Editing a minibinder against an Alishewanella Hpt sensor hybrid histidine kinase

The starting design was a 66-residue minibinder with four helices, set against a largely helical surface of an Hpt sensor hybrid histidine kinase from Alishewanella.

Target sequence, possibly one domain of the protein: MSQACTELAILDLAILIEMYGDDSRETLESALSGFLAAAPPYIQSIKEASARRDLPALSAAAHSLKGIAALTGATQLAALCRQLELAARNADEHALAPLLVTFSDCWQQLQQQLRQQLKQLGVAGV

Starting design: MSEKDKKVLKEVLNFLIENPDITAEEIKEELSGASEELVEILLQVKEYLDNDEDEEAREFLREKMQ

Computed backbone of the complex, before any changes:
Amino acid sequence: MSQACTELAILDLAILIEMYGDDSRETLESALSGFLAAAPPYIQSIKEASARRDLPALSAAAHSLKGIAALTGATQLAALCRQLELAARNADEHALAPLLVTFSDCWQQLQQQLRQQLKQLGVAGV
Amino acid sequence: MSEKDKKVLKEVLNFLIENPDITAEEIKEELSGASEELVEILLQVKEYLDNDEDEEAREFLREKMQ
């Protein structure tokens, strides 16, 4: 389960470029910065819902973040969000604990890659 | 695909990224003044994503770009 998710790309720019139909700096910068702005509230909601054992809230936040991740090529995060959503719906708290650790690690790596890509786009634009 | 069609698809994707909680009813209501094409694409992509059909959403958008 978690092993299969970690084999997926953290950020697959080819998916994002295919979805938007163009690889211009403006398009990539807008999509990546939009994701980086939109995701943190859902990351925080997942963390808070887990802390208070609010499984419906955890499932809802994971569902919303899954959609954003799928659209932007954040393939590993999308798969982990799906697993969090399902585990929360099934009240499987034993599955949730290791999923939340893997999810947090994935998010940290994704943030690093997003910031790196945005930095490169800003430099290339000069 | 025309430049207008590409612009519409970018608007769809950006809108969904910026509004991850939005429902089908809210799309119809909030975008009532938008083109029928934009609304139809948004609703179909939203339906695929809500049903864990990410590959279907991508295929649908790929076909629209032709």
């Amino acid at each position: 389960m978690s092993q299969a998710c970690t084999e997926l790309a953290i950020l697959d720019l080819a998916i994002l470029i295919e979805m938007y139909g163009d690889d211009s700096r403006e398009t990539l910068e807008s999509a990546l910065s939009g994701f980086l702005a939109a995701a943190p509230p859902y990351i925080q909601s997942i963390k808070e819902a887990s802390a208070r054992r609010d499984l419906p809230a955890l499932s809802a936040a994971a569902h919303s973040l899954k959609g954003i991740a799928a659209l932007t090529g954040a393939t590993q995060l999308a798969a982990l969000c799906r697993q969090l959503e399902l585990a929360a719906r099934n009240a499987d708290e034993h599955a949730l604990a290791p999923l939340l650790v893997t999810f947090s690690d994935c998010w940290q790596q994704l943030q690093q890659q997003l910031r790196q890509q945005l930095k490169q786009l800003g430099v290339a634009g000069v | 695909m025309s430049e207008k069609d590409k612009k519409v698809l970018k608007e769809v994707l950006n809108f969904l990224i910026e509004n991850p909680d939005i429902t089908a009813e809210e799309i119809k209501e909030e975008l009532s003044g938008a083109s029928e094409e934009l609304v139809e694409i948004l609703l179909q992509v939203k339906e695929y994503l809500d049903n864990d059909e990410d590959e279907e959403a991508r295929e649908f958008l790929r076909e629209k770009m032709q």

Binder helix 1 lay across target Met19, Tyr20 and Leu71, and the following loop reached target Tyr42 and Ser64. Helices 3 and 4 added nonpolar contacts, while the loop between them faced target Lys66, Arg82 and Glu85. All structures and effects came from comparing computed models, and none was measured. Each step edited the best binder so far, called the reference. Residues belong to the binder unless assigned to the target.

1. The first step was Lys10Ala/Leu49Lys/Asp52Glu. Lys10 had touched target Tyr20, Asp22 and Thr27, Leu49 had rested on target Leu71, and Asp52 had formed salt bridges with target Lys66 and Arg82. The variant was predicted to bind much more weakly. Glu52 kept those bridges, but Ala10 retained only target Tyr20, and Lys49 brought a charge beside the leucine. Either of these last changes could have been costly.

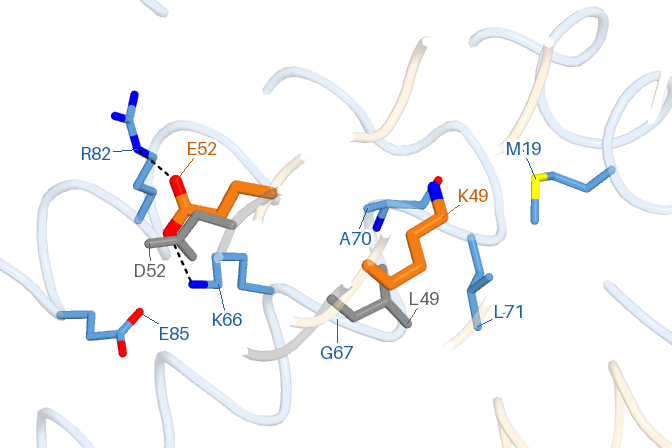
Asp52Glu and Leu49Lys, with old side chains gray and new ones orange, near target Lys66, Leu71 and Arg82 in blue. The close-ups each come from a single predicted structure, whose polar contacts are dashed; the description keeps to bonds found in a majority of the models.

2. Asn14Gln/Ile17Gln/Val45Ile changed, respectively, a hydrogen-bond partner of target Tyr20, a side chain against target Leu71 and Thr72, and one that grazed the same leucine. Predicted binding was essentially unchanged. Gln14 lost the hydrogen bond and Ile45 stayed peripheral, while Gln17 met target Gly34 and bonded to the backbone of target Ala31, perhaps offsetting the losses. The edits were not kept.

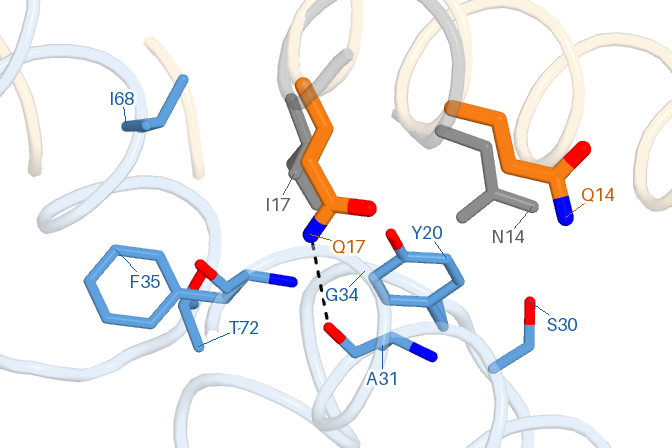
Ile17Gln and Asn14Gln near target Tyr20, Ala31 and Gly34.

3. Lys10Glu/Asp52Phe replaced the salt-bridge partners of target Asp22 and of target Lys66 and Arg82. The pair was predicted to bind more weakly. Glu10 touched only target Tyr20, and Phe52 lay against target Lys66, Arg82, Glu85 and Leu86. The ring's packing probably could not repay the lost charge pairs.

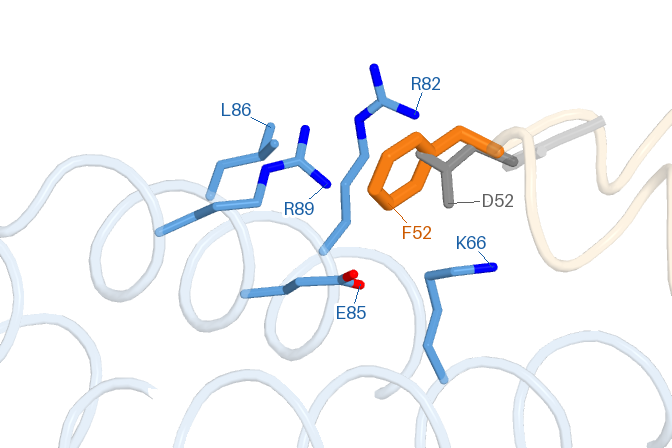
Asp52Phe beside target Lys66, Arg82, Glu85 and Leu86.

4. Leu31Ala/Leu42Val/Ala57Met altered three residues that had no consistent contact with the target. This design was predicted to bind more tightly and became the reference. Met57 now reached target Leu71, while Ala31 and Val42 stayed off the interface. Covering that leucine with a flexible nonpolar chain was a plausible cause, although the edits were not separated.

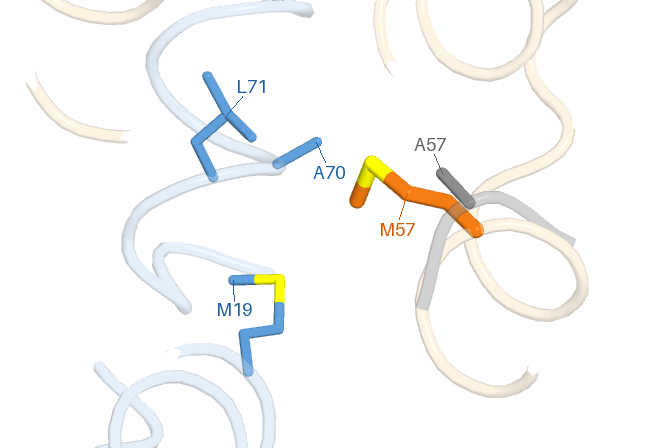
Ala57Met with target Met19, Ala70 and Leu71.

5. Before Asp21Asn/Asp54Glu/Arg62Tyr, Asp21 had hydrogen-bonded to target Tyr42 and Ser64, while Asp54 and Arg62 had paired with target Lys66 and Glu18, respectively. The result was predicted to bind more weakly. Asn21 held only the serine, and Glu54 and Tyr62 leaned on target Ala70 and Glu18 without salt bridges. Each site had given up a polar interaction, so any could have contributed.

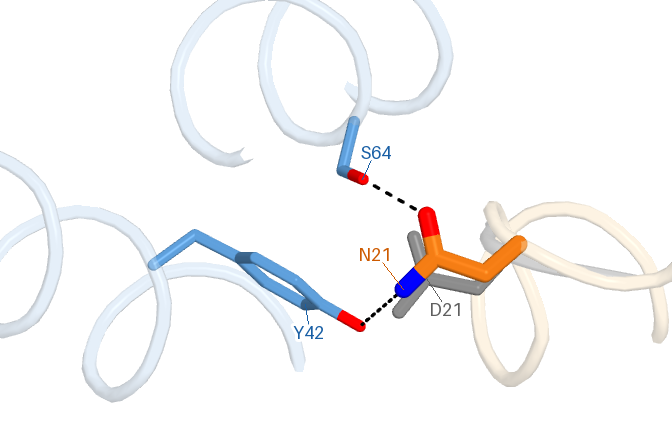
Asp21Asn beside target Tyr42 and Ser64.

6. Glu55Asp shortened a helix 4 side chain with no lasting target contact. The variant, predicted to bind more tightly, was carried forward. Asp55 also stayed clear of the target, although Leu49 gained contact with target Gly67 and Met57 with target Ala70. The binder may have settled differently, but no direct contact explained the gain.

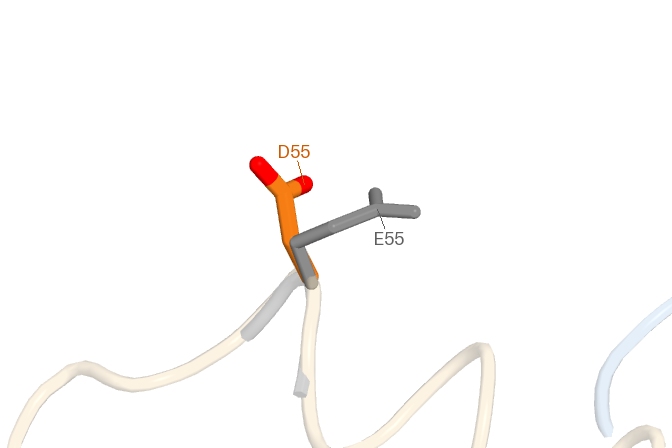
Glu55Asp, with no target residue near enough to draw.

7. Leu49Pro replaced a helix 3 residue that touched target Gly67 and Leu71 and hydrogen-bonded through its backbone to target Lys66. The edited binder was predicted to bind far more weakly. It could not be placed reliably on the target. Proline lacks an amide hydrogen and restricts the backbone, so it probably distorted this part of the helix.

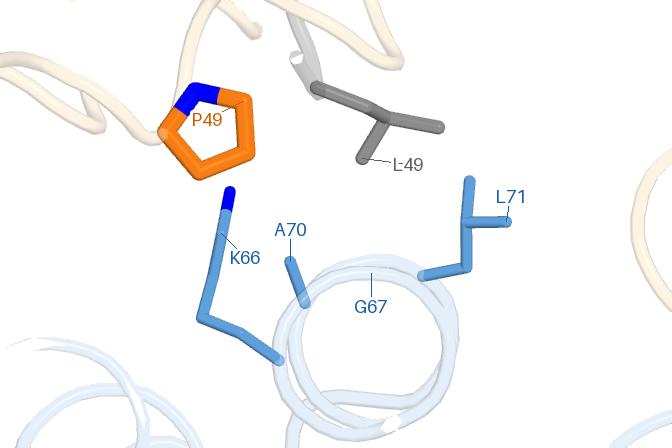
Leu49Pro, overlaid on the reference pose, near target Lys66, Gly67 and Leu71.

8. Next came Leu16His/Met57Phe/Leu61Ala. Leu16 had skimmed target Leu71, Met57 had covered target Ala70 and Leu71, and Leu61 had met target Met19. Much weaker binding was predicted. His16 remained marginal, Phe57 exchanged target Ala70 for target Met19, and Ala61 still touched that methionine. A rigid ring may have fitted poorly, or removing two leucines may have loosened the binder's own core.

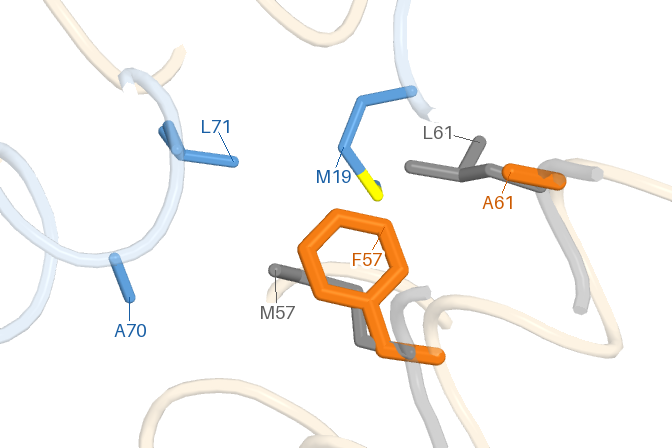
Met57Phe and Leu61Ala with target Met19, Ala70 and Leu71.

9. Lys10Tyr/Asp52Glu/Met57Leu changed the salt-bridge partners of target Asp22 and Lys66, along with the residue covering target Ala70 and Leu71. The combination was predicted to bind more weakly. Tyr10 moved to target Thr27 and Ser30, Glu52 paired with target Lys66 and Arg82, and Leu57 touched only target Met19. Losing the methionine's reach may have mattered, as may the loss of the Leu49 backbone hydrogen bond.

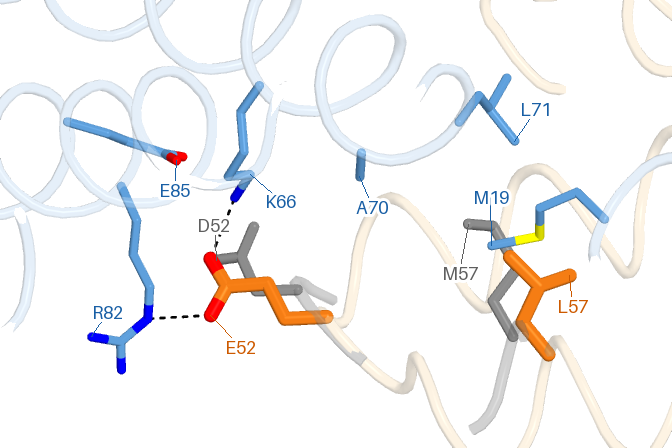
Asp52Glu and Met57Leu near target Met19, Lys66, Leu71 and Arg82.

10. Asp50Asn/Asp52Tyr removed two acids, the first just reaching target His63 and the second paired with target Lys66 near target Glu85. The prediction was for far weaker binding. No dependable placement emerged, leaving no contacts to interpret. Tyrosine may have been too bulky for the loop, though Asn50 could also have been responsible.

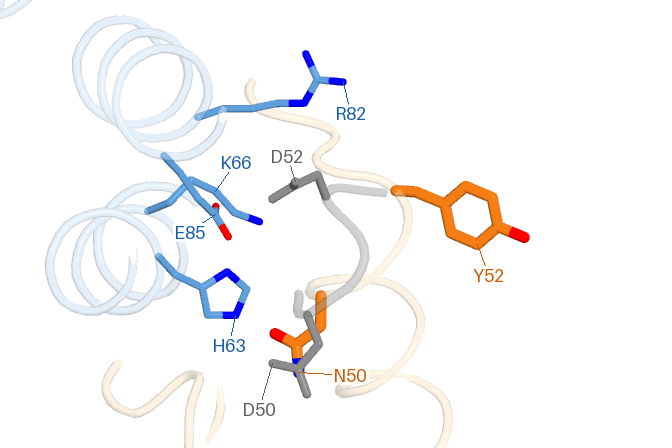
Asp52Tyr and Asp50Asn, overlaid on the reference pose, near target His63, Lys66 and Glu85.

11. Ile17Trp enlarged a residue nestled among target Ala31, Gly34, Phe35, Leu71 and Thr72. With this edit alone, the design was predicted to bind much more weakly. Trp17 shifted toward target Ala38 and Ile68, and Asn14 lost its hydrogen bond to target Tyr20. The hollow was probably too small to accept an indole without displacing helix 1.

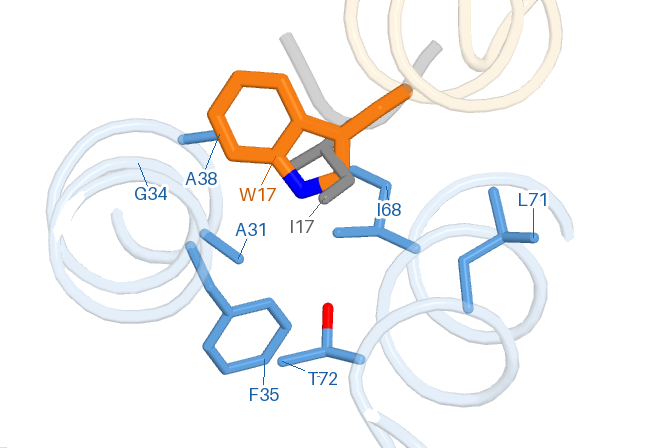
Ile17Trp among target Gly34, Phe35, Ala38, Ile68 and Leu71.

12. Asp21Glu/Leu49Val/Arg62Asp involved three sites: Asp21 at target Tyr42 and Ser64, Leu49 at target Lys66, Gly67 and Leu71, and Arg62 at target Glu18. This variant was predicted to bind more weakly. Glu21 kept only the tyrosine, Val49 kept its packing but lost the backbone hydrogen bond, and Asp62 left the interface. Putting an acid where a base had faced a glutamate was one likely cost.

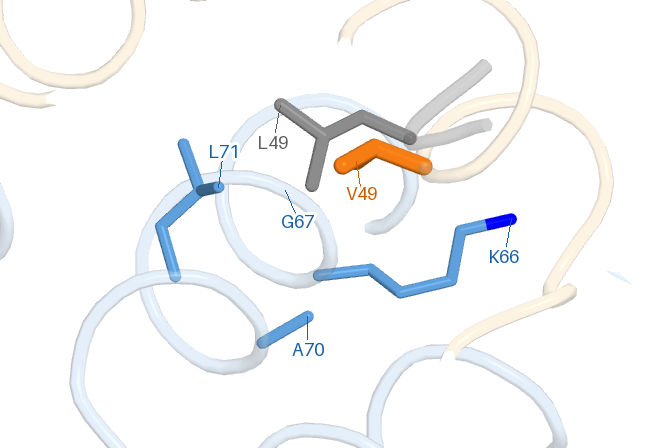
Leu49Val near target Lys66, Gly67 and Leu71.

13. In Glu18Lys/Asp52Asn, the binder's own Glu18 had only brushed target Ala38, whereas Asp52 had paired with target Lys66 close to the like charge of target Glu85. Tighter binding was predicted, and both edits joined the reference. Lys18 stayed peripheral, while Asn52 hydrogen-bonded to target Lys66 and Glu85 and touched target Arg82. A neutral amide can both accept and donate hydrogen bonds, which probably suited this patch of mixed charge, though Lys18 may have contributed.

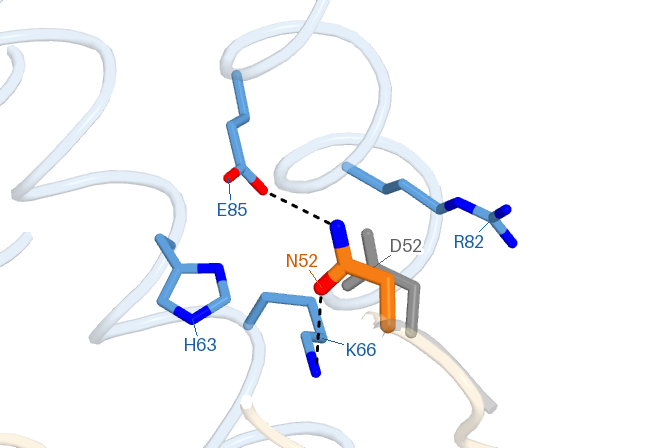
Asp52Asn with target Lys66, Arg82 and Glu85.

14. Leu13Trp/Asp50His put rings in place of a leucine against target Tyr20 and an aspartate at the edge of target His63. The design was predicted to bind far more weakly. Trp13 reached target Met19, Tyr20 and Leu71, and His50 settled on the histidine, but Ile17 lost some packing and Asp21 lost its hydrogen bond to target Tyr42. The added bulk seemed to gain local contacts at the expense of the wider fit.

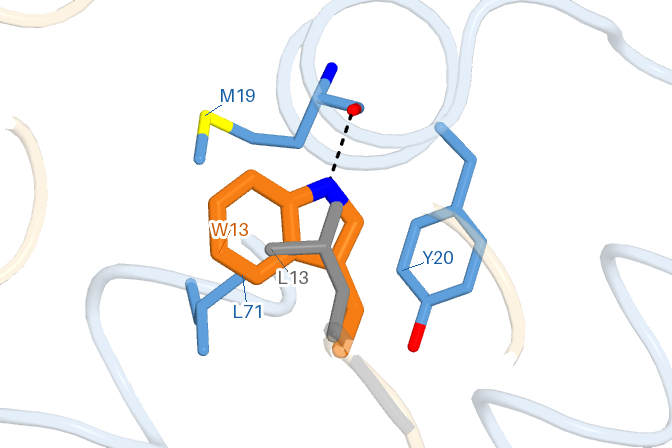
Leu13Trp beside target Met19, Tyr20 and Leu71.

15. Ala34Glu/Met57Ala/Glu59Lys changed a loop residue off the interface, the methionine on target Ala70 and Leu71, and an acid near target Glu18. Predicted binding weakened sharply. Glu34 and Lys59 made no stable contacts, and Ala57 scarcely reached target Met19. Lost packing at position 57 was the likeliest cause, in keeping with step 4.

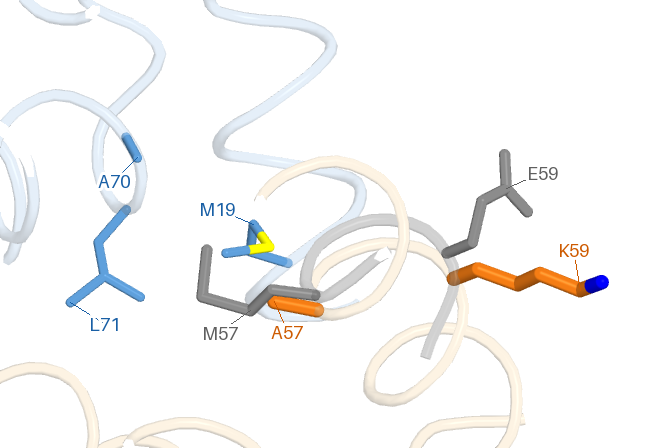
Met57Ala and Glu59Lys with target Met19, Ala70 and Leu71.

16. Glu63Lys reversed a helix 4 charge that had no regular partner on the target. The variant was predicted to bind about as tightly as the reference, which was retained. Lys63 found no partner either, which probably explained the tolerance.

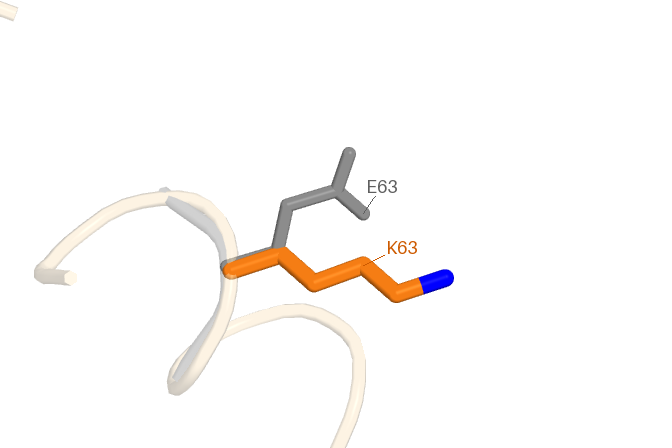
Glu63Lys, with no target residue within drawing distance.

17. Asp21Glu, this time alone, lengthened the acid bonded to target Tyr42 and Ser64. Predicted binding hardly moved, and the edit was set aside. Glu21 kept the tyrosine but lost the serine, suggesting that the serine bond was dispensable and that the other edits accounted for the loss in step 12.

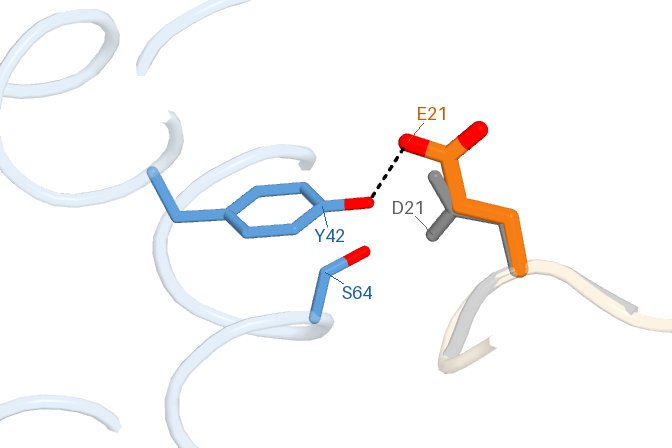
Asp21Glu beside target Tyr42 and Ser64.

18. Leu13Ile/Leu61His replaced the leucines resting on target Tyr20 and Met19, respectively. This pair was predicted to bind much more weakly. Its position on the target was too uncertain to assign contacts. Branching near the backbone at position 13, or a polar ring at position 61, may have disturbed the nonpolar packing.

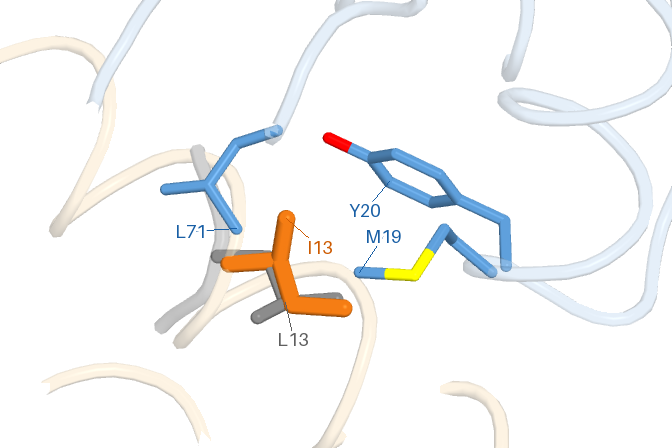
Leu13Ile near target Met19, Tyr20 and Leu71.

19. Leu49Tyr/Met65Phe introduced aromatic rings where Leu49 had engaged target Lys66 and Leu71 and Met65 had touched target Tyr20. Far weaker binding was predicted. Phe65 spread over target Met19, Tyr20 and Gly21, but Tyr49 touched only target Gly67, and Asn52 lost its bond to target Glu85. The tyrosine may have unseated the neighboring loop.

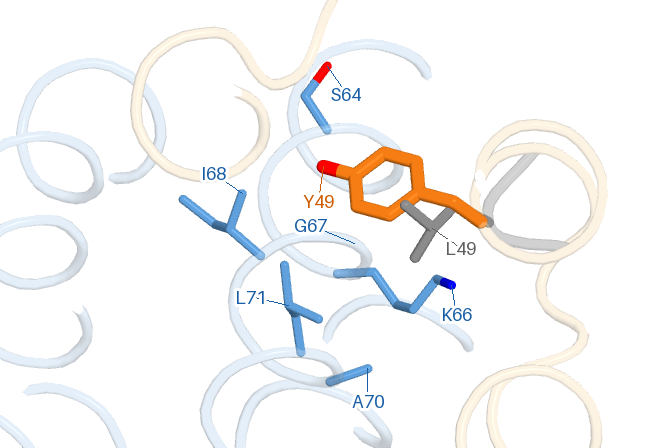
Leu49Tyr near target Lys66, Gly67 and Leu71.

The best design was the one from step 13. It carried Glu18Lys/Leu31Ala/Leu42Val/Asp52Asn/Glu55Asp/Ala57Met and was predicted to bind much more tightly than the start, with a confidently modelled interface.

Final design: MSEKDKKVLKEVLNFLIKNPDITAEEIKEEASGASEELVEIVLQVKEYLDNNEDDEMREFLREKMQ

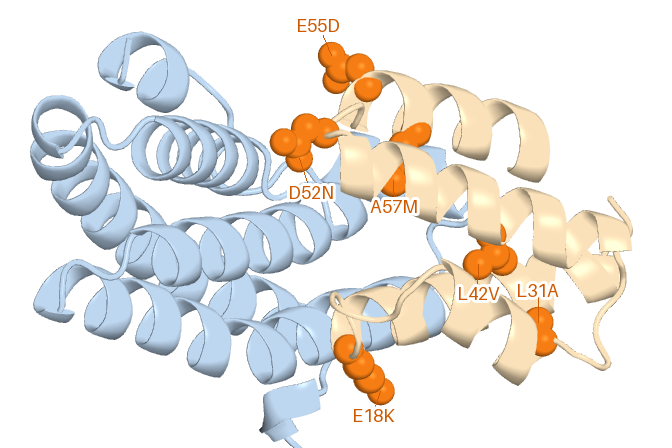
The final complex, with the target pale blue, the binder pale orange and side chains that differ from the start as orange spheres.

The predictions favored medium-sized nonpolar side chains at the center of the interface: Ile17 in the hollow by target Phe35, Leu49 and Met57 around target Leu71, and Leu13 and Leu61 on target Tyr20 and Met19. Around these they favored matched polar groups: Lys10 and Arg62 opposite target Asp22 and Glu18, either acid at position 21 for target Tyr42, and a small neutral amide at position 52 between target Lys66 and Glu85. Aspartate was preferred to glutamate at position 55, without a clear structural reason.

The clearest things to avoid were tryptophan at position 17 and proline at position 49, each tested alone. Combined edits argued, less firmly, against removing the basic residues at positions 10 and 62, shortening Met57, or placing aromatic rings at positions 13, 49, 52 and 57, even where a ring added contacts.